Client: The target is a phage tail protein: MAITKLEHLTQYMIEHIKGAVLDNKIDAWQENASIEVNGEDRGNGGYIIADWRYRAVISIEAFPHGQMDARNILALVACWLSDYDSDRKDHDLADPEMAIDVIDWQTADLAIELEMLEQVEMVPDENGLISYRGEQYHVQPVDIWTATEAEITNASND

My starting minibinder is: SKKLREEIYKVIKSLSFNLMAKKGIDVEEIINKIVEKYAKVDEKYKDEIKEKMLEKAREMNPKTKYEKFELFFEFRKIMREKLEEIEKENQ

The two are predicted to dock like this:
Amino acid sequence: MAITKLEHLTQYMIEHIKGAVLDNKIDAWQENASIEVNGEDRGNGGYIIADWRYRAVISIEAFPHGQMDARNILALVACWLSDYDSDRKDHDLADPEMAIDVIDWQTADLAIELEMLEQVEMVPDENGLISYRGEQYHVQPVDIWTATEAEITNASND
Amino acid sequence: SKKLREEIYKVIKSLSFNLMAKKGIDVEEIINKIVEKYAKVDEKYKDEIKEKMLEKAREMNPKTKYEKFELFFEFRKIMREKLEEIEKENQ
């Protein structure tokens, strides 16, 4: 199932910090989205119709910095980028930045901000909203693969 | 005093940008709500706190949700700095 890169990164972070931060204290959103029109035929009946660029933000409230070093959050993002978003320099995407507000000796609020670029794929779907050349389609983000999987084989669906 | 420090930090910790953002992000309304909480602990300086927060908001002129999130950090900083001033004057 295809999800956005921000959704994937957010889920990845939640899974790795489970138990340290309550789920309702984590938020994620997109800002400043833009689109570059594309028309690449995928050869599987679908098309890459756009390149979608946006500013991604993930916030964590009440991060327990007295018990867990906030640099672990930066490391998680870096690991995710290495595994799932390794072509960023090819697209001149800005490196992630972290903002932190230390509230007291135990807690801080923090946010990670980074630029994302995604391909938007239009795939066949009899119930889809998009009519194109006599066929129906729906739009989804392209599946996310690890860098290792992309180098050796095409990514497999889980 | 020690008690004032504890009470100001309770106000600071009680603030949640994500919760306030669910109600819509009107910066002046957020400032008013923060000042209401602050005034319960320190009525004497509530108007000074409000004015400093309004000035910071005008200076930063935040346009996006993230910029408003960063402004929220500045609101906490304003309260911390005032507490430090009060503590120095009472030594």

Consultant: Every structure and change in binding here is predicted, not measured.

Client: Give a verdict on binder edits N18R and F69V: tighter, looser, or the same?

Consultant: Looser, by prediction. In helix 2, R18 trades a hydrogen bond to target S59 for salt bridges with D27 and E61. In helix 5, F69 rests against target S59, L110 and A111, whereas valine only grazes A111. Lost packing may outweigh the new charge pairs, though neither edit is isolated.

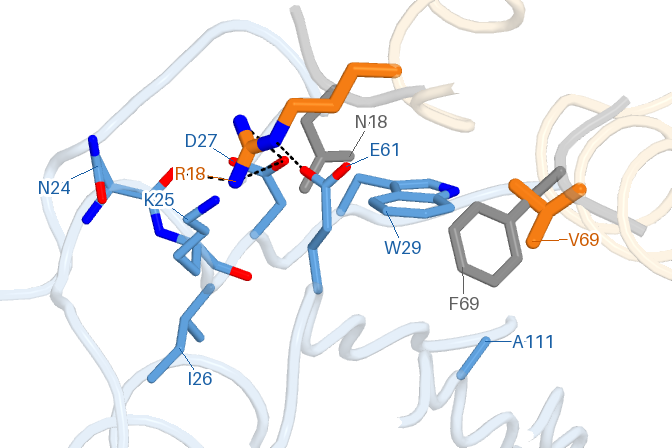
N18R and F69V near target D27, E61 and A111, with old side chains gray, new ones orange and target residues blue. Here and below, any dashes link polar atoms that lie close in one sampled model; only those that persist from model to model count as bonds in the text.

Client: Do Y9A and K13R reduce affinity?

Consultant: Yes, predicted affinity drops sharply. In helix 1, Y9 brushes target I103, while K13 lies against I103 and pairs with D104. The mutant cannot be placed reliably, so contacts cannot explain the loss.

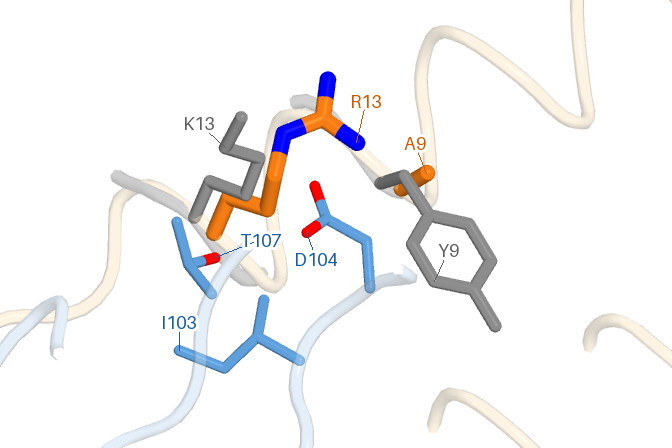
Y9A and K13R overlaid on the earlier pose, near target I103 and D104.

Client: Is binding preserved, improved, or reduced following R76D and R80W?

Consultant: Greatly reduced in the prediction, with no dependable pose. Both helix 5 arginines form salt bridges with target D101, and R76 also with D109. Removing both and adding an acid probably suits this negative patch poorly.

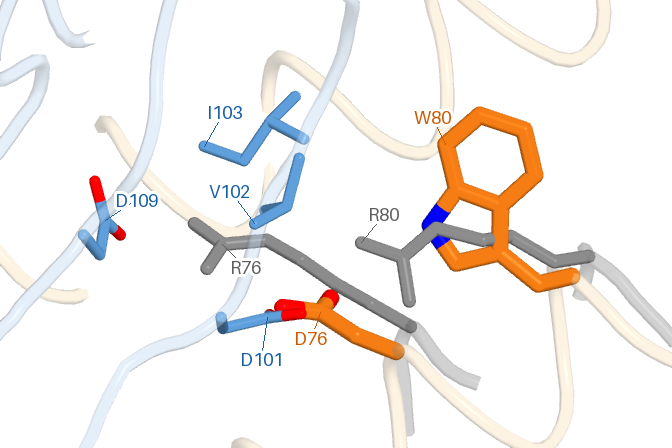
R76D and R80W overlaid on the earlier pose, near target D101 and D109.

Client: Suppose I introduce L19E and R76K. What happens?

Consultant: Predicted binding increases greatly, making this mutant the current lead. In helix 2, E19 skims target N24 and K25, where leucine has no lasting contact. K76 keeps only the bridge to target D109, while binder Y9 settles against target I103 and D104, and binder F69 against target E61. Neither edit can take sole credit.

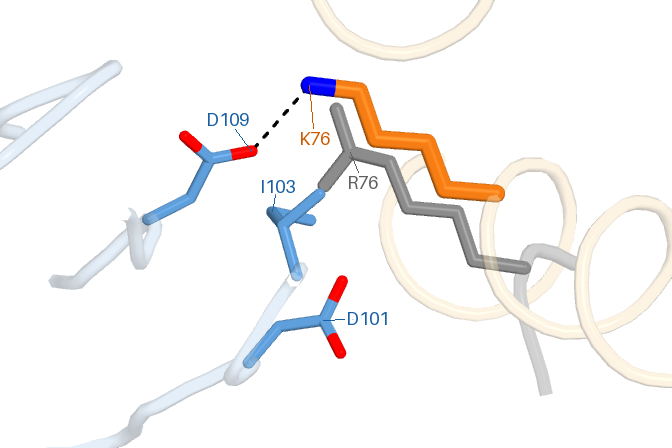
R76K near target D101, I103 and D109.

Client: Does the S16K mutant outperform the current lead?

Consultant: No, it is predicted to underperform badly. The binder's loop serine hydrogen-bonds to target E61; lysine merely lies against it, despite their opposite charges. A short hydroxyl side chain seems to fit better.

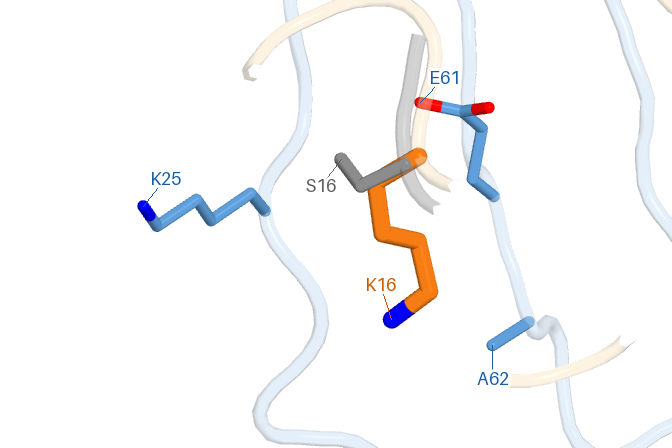
S16K near target K25, E61 and A62.

Client: Your verdict on Y66K: tighter, looser, or the same?

Consultant: Looser, as modelled. This helix 5 tyrosine contacts target W29, V57 and E113. Lysine adds a salt bridge to E113 but loses W29, and binder N18 loses target D27 and S59. The new bridge apparently cannot compensate.

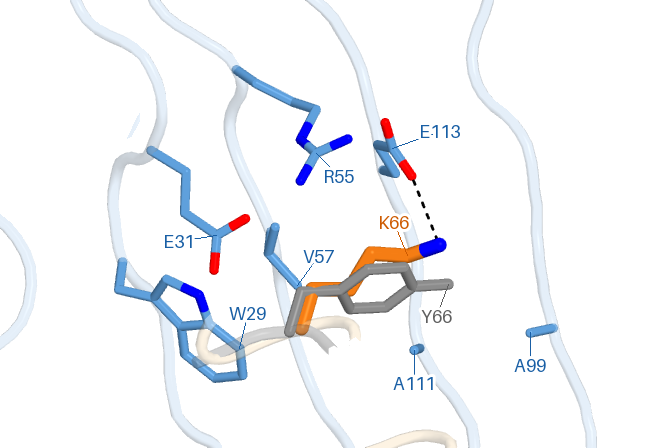
Y66K near target W29, V57 and E113.

Client: Do I25L and F73M reduce affinity?

Consultant: No, predicted affinity increases, and both join the current lead. In helix 5, M73 keeps target D101 and D109 and exchanges A99 for L110, perhaps because a flexible chain follows the strands better. Binder loop position 25 has no stable target contact either way, but could contribute indirectly.

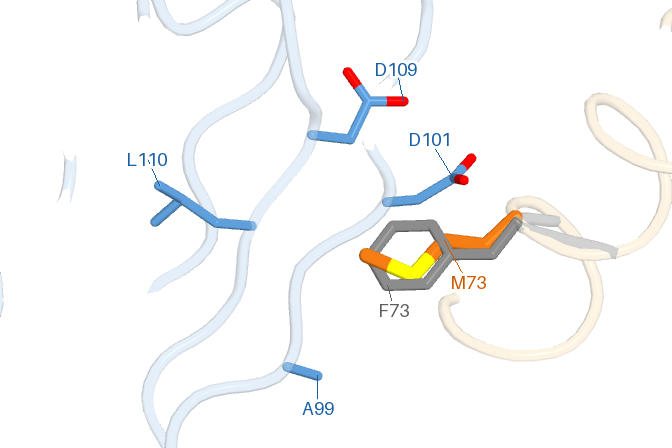
F73M near target A99, D101, D109 and L110, with the old binder overlaid on the new pose.

Client: Is binding preserved, improved, or reduced following R80L?

Consultant: Reduced, by prediction. Leucine gives up arginine's salt bridge to target D101 and scarcely reaches I103. Binder K77 pairs with D101 instead, seemingly an incomplete replacement.

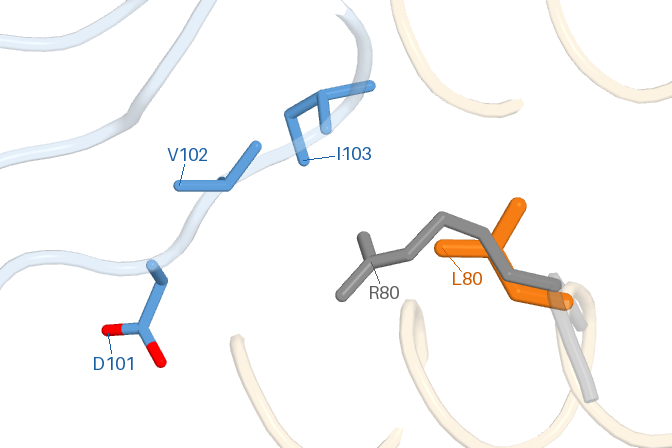
R80L near target D101, V102 and I103.

Client: What happens if I introduce Y9I?

Consultant: Computed binding decreases. Tyrosine lies against target I103 and D104, which isoleucine hardly reaches, and binder M73 loses target D109 and L110. The ring's reach probably matters.

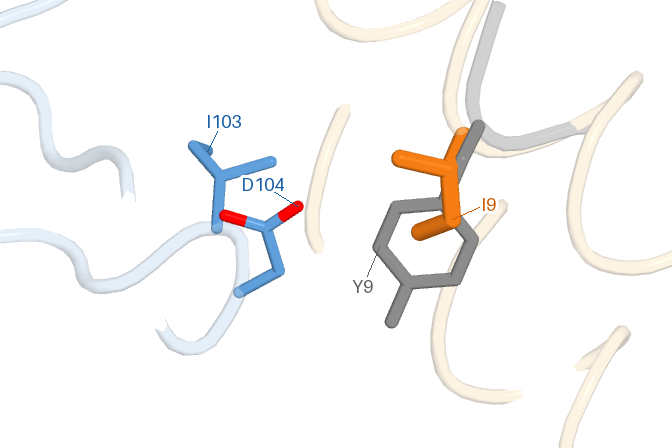
Y9I near target I103 and D104.

Client: Does the mutant with Y66T and R80G outperform the current lead?

Consultant: No, it is predicted to fall far behind. T66 gains hydrogen bonds to target W29 and E31 but leaves V57, while G80 loses target D101 and I103. Glycine may also weaken helix 5; the edits' shares are unclear.

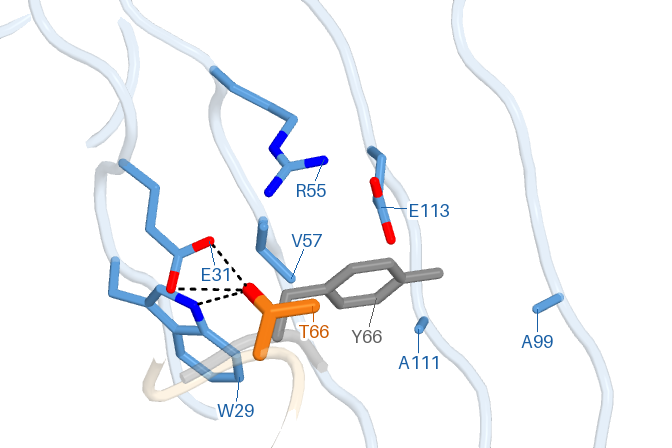
Y66T near target W29, E31 and V57.

Client: Give a verdict on Y66R with K76M: tighter, looser, or the same?

Consultant: Much looser, in the prediction. R66 gains a salt bridge to target E113, but neutral M76 forfeits the one to target D109. Binder Y9 and I12 also come off target I103. These losses plausibly outweigh the gain.

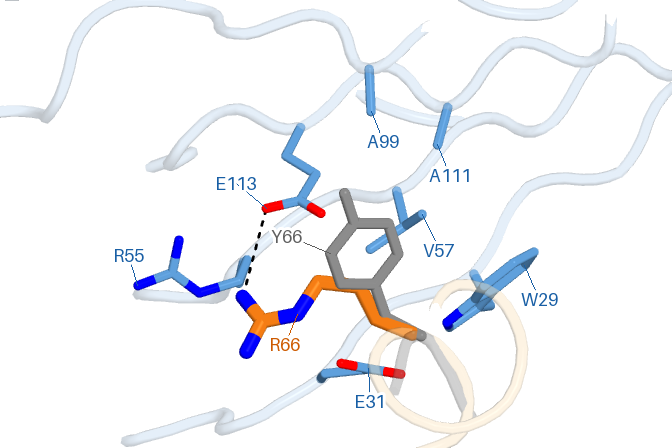
Y66R near target E31, V57 and E113.

Client: Does R80I reduce affinity?

Consultant: Yes, modelled affinity decreases. Like leucine, isoleucine loses target D101 and only brushes I103, with binder K77 taking over the bridge. Both results suggest this position needs length and positive charge.

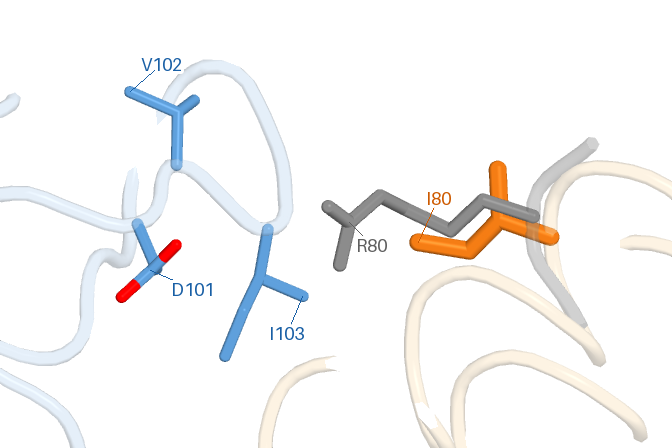
R80I near target D101, V102 and I103.

Client: Is binding preserved, improved, or reduced following K65M and K77Y?

Consultant: Sharply reduced, as computed. In helix 5, M65 retains target W29 and E31 but loses the salt bridge to D27, and Y77 loses lysine's contact with target D101. Binder T64 also lets go of target E31. Binder K22 picks up target D27, apparently without making up for the two lysines.

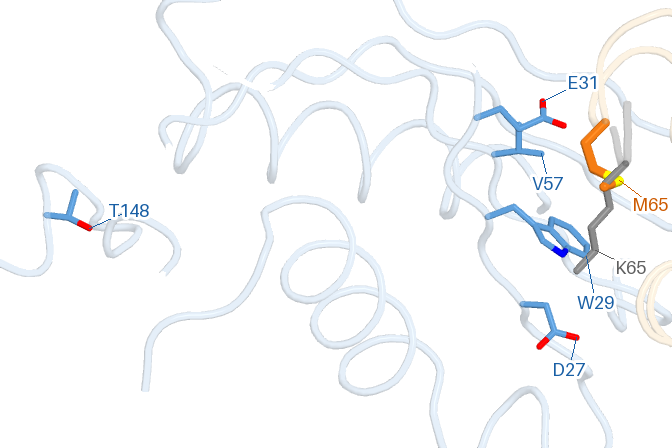
K65M near target D27, W29 and E31.

Client: Suppose I introduce E70L. What happens?

Consultant: Predicted binding increases, and the edit joins the current lead. This helix 5 glutamate has no persistent target contact; leucine lightly touches target A99, which binder M73 now contacts too. Removing a negative charge near an acidic surface may also help.

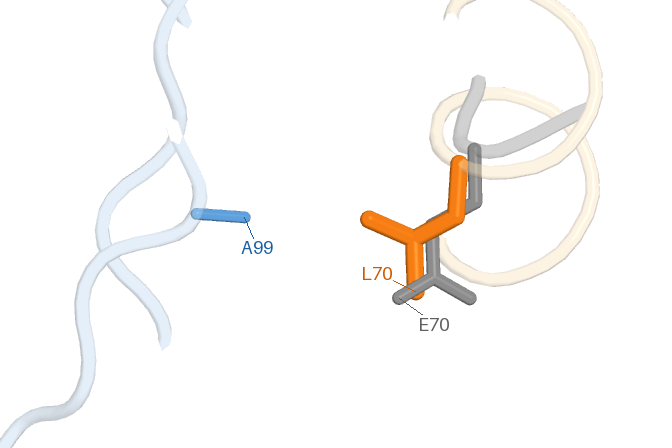
E70L near target A99.

Client: Does the mutant with F17R and N18H outperform the current lead?

Consultant: No, it is expected to underperform. In helix 2, R17 keeps the backbone hydrogen bond to target E61 and adds a salt bridge to D158. H18 hydrogen-bonds to target D27 but loses both of asparagine's bonds to E61, which may be the greater cost.

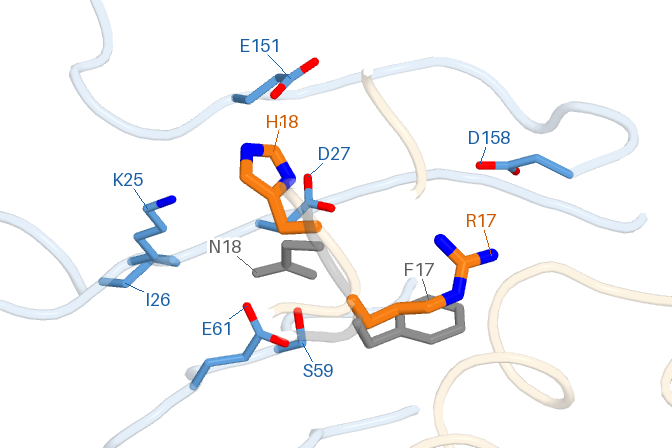
F17R and N18H with target D27, E61 and D158.

Client: Your verdict on S16K and Y66K together: tighter, looser, or the same?

Consultant: Looser, by prediction. K16 loses serine's hydrogen bond to target E61. K66 again pairs with target E113, but binder F69 and M73 shed some packing. The contacts don't explain why this drop is milder than with S16K alone on an earlier lead.

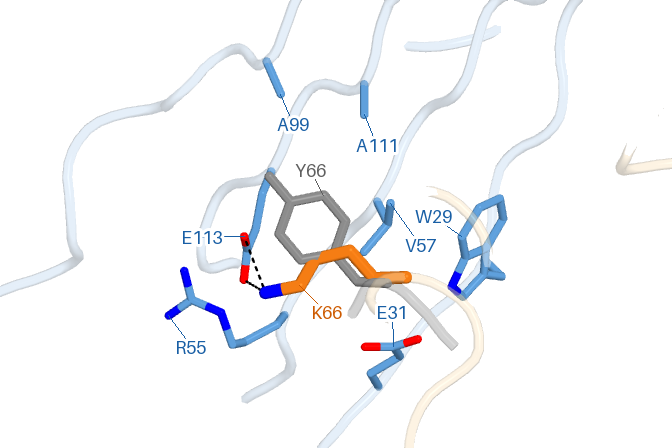
Y66K near target E31, V57 and E113.

Client: Does M73R reduce affinity?

Consultant: Yes, predicted affinity falls steeply. Methionine spans target A99, I100, D101, D109 and L110; arginine keeps only D101, without a salt bridge. Despite the nearby acids, this spot seems to want nonpolar packing.

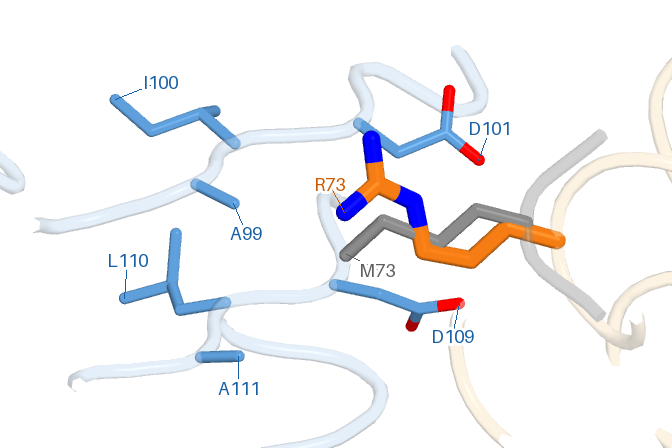
M73R near target A99, D101, D109 and L110.

Client: Is binding preserved, improved, or reduced following S16Y?

Consultant: Greatly reduced, as modelled. Tyrosine may be too bulky where serine bonds to target E61, but there is no trustworthy pose to confirm that.

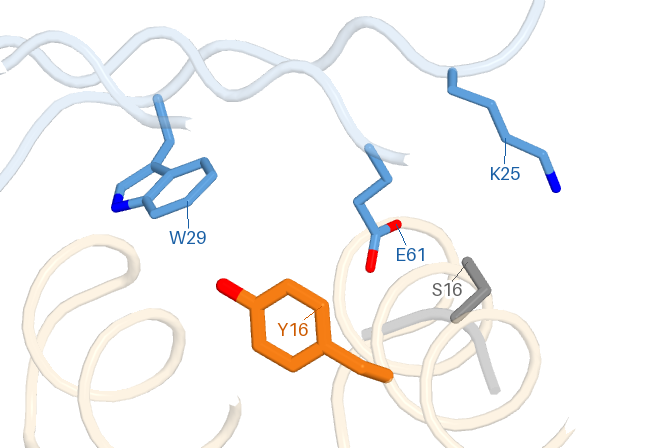
S16Y overlaid on the earlier pose, near target K25, W29 and E61.

Client: Which design ranks best overall?

Consultant: The one carrying L19E, I25L, E70L, F73M and R76K, predicted to bind far better than the start: SKKLREEIYKVIKSLSFNEMAKKGLDVEEIINKIVEKYAKVDEKYKDEIKEKMLEKAREMNPKTKYEKFLLFMEFKKIMREKLEEIEKENQ

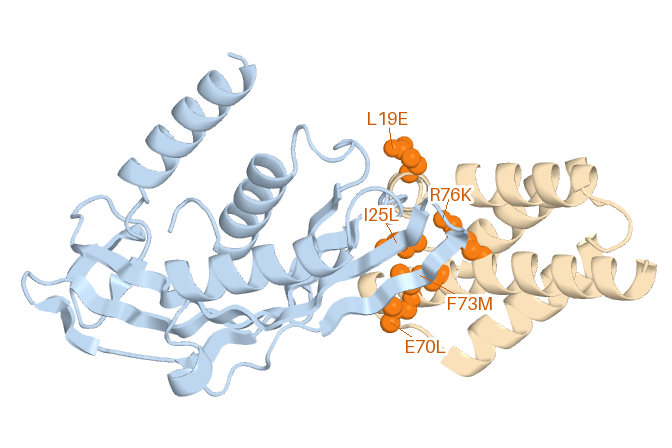
The final complex, with the target pale blue, the binder pale orange and side chains differing from the start as orange spheres.

Client: What does this target want from a binder?

Consultant: The predictions favor nonpolar packing on its strands, flanked by positive charges. On the binder, F69 and M73 supply that packing, with leucine preferred to glutamate at 70. Tyrosines at 9 and 66 cover target I103 and V57, respectively. Binder K13, K65, K76 and R80 pair with target D104, D27, D109 and D101, in that order. Small polar side chains supply hydrogen bonds: binder S16 and N18 to target E61, and binder T64 to target E31.

Single edits argue against bulk at binder position 16, isoleucine at 9, lysine at 66, arginine at 73 and branched nonpolar residues at 80. Support for the other positions, apart from 70, rests on combined edits or contacts alone. Avoid trading existing packing or hydrogen bonds for an extra salt bridge, even on this acidic surface.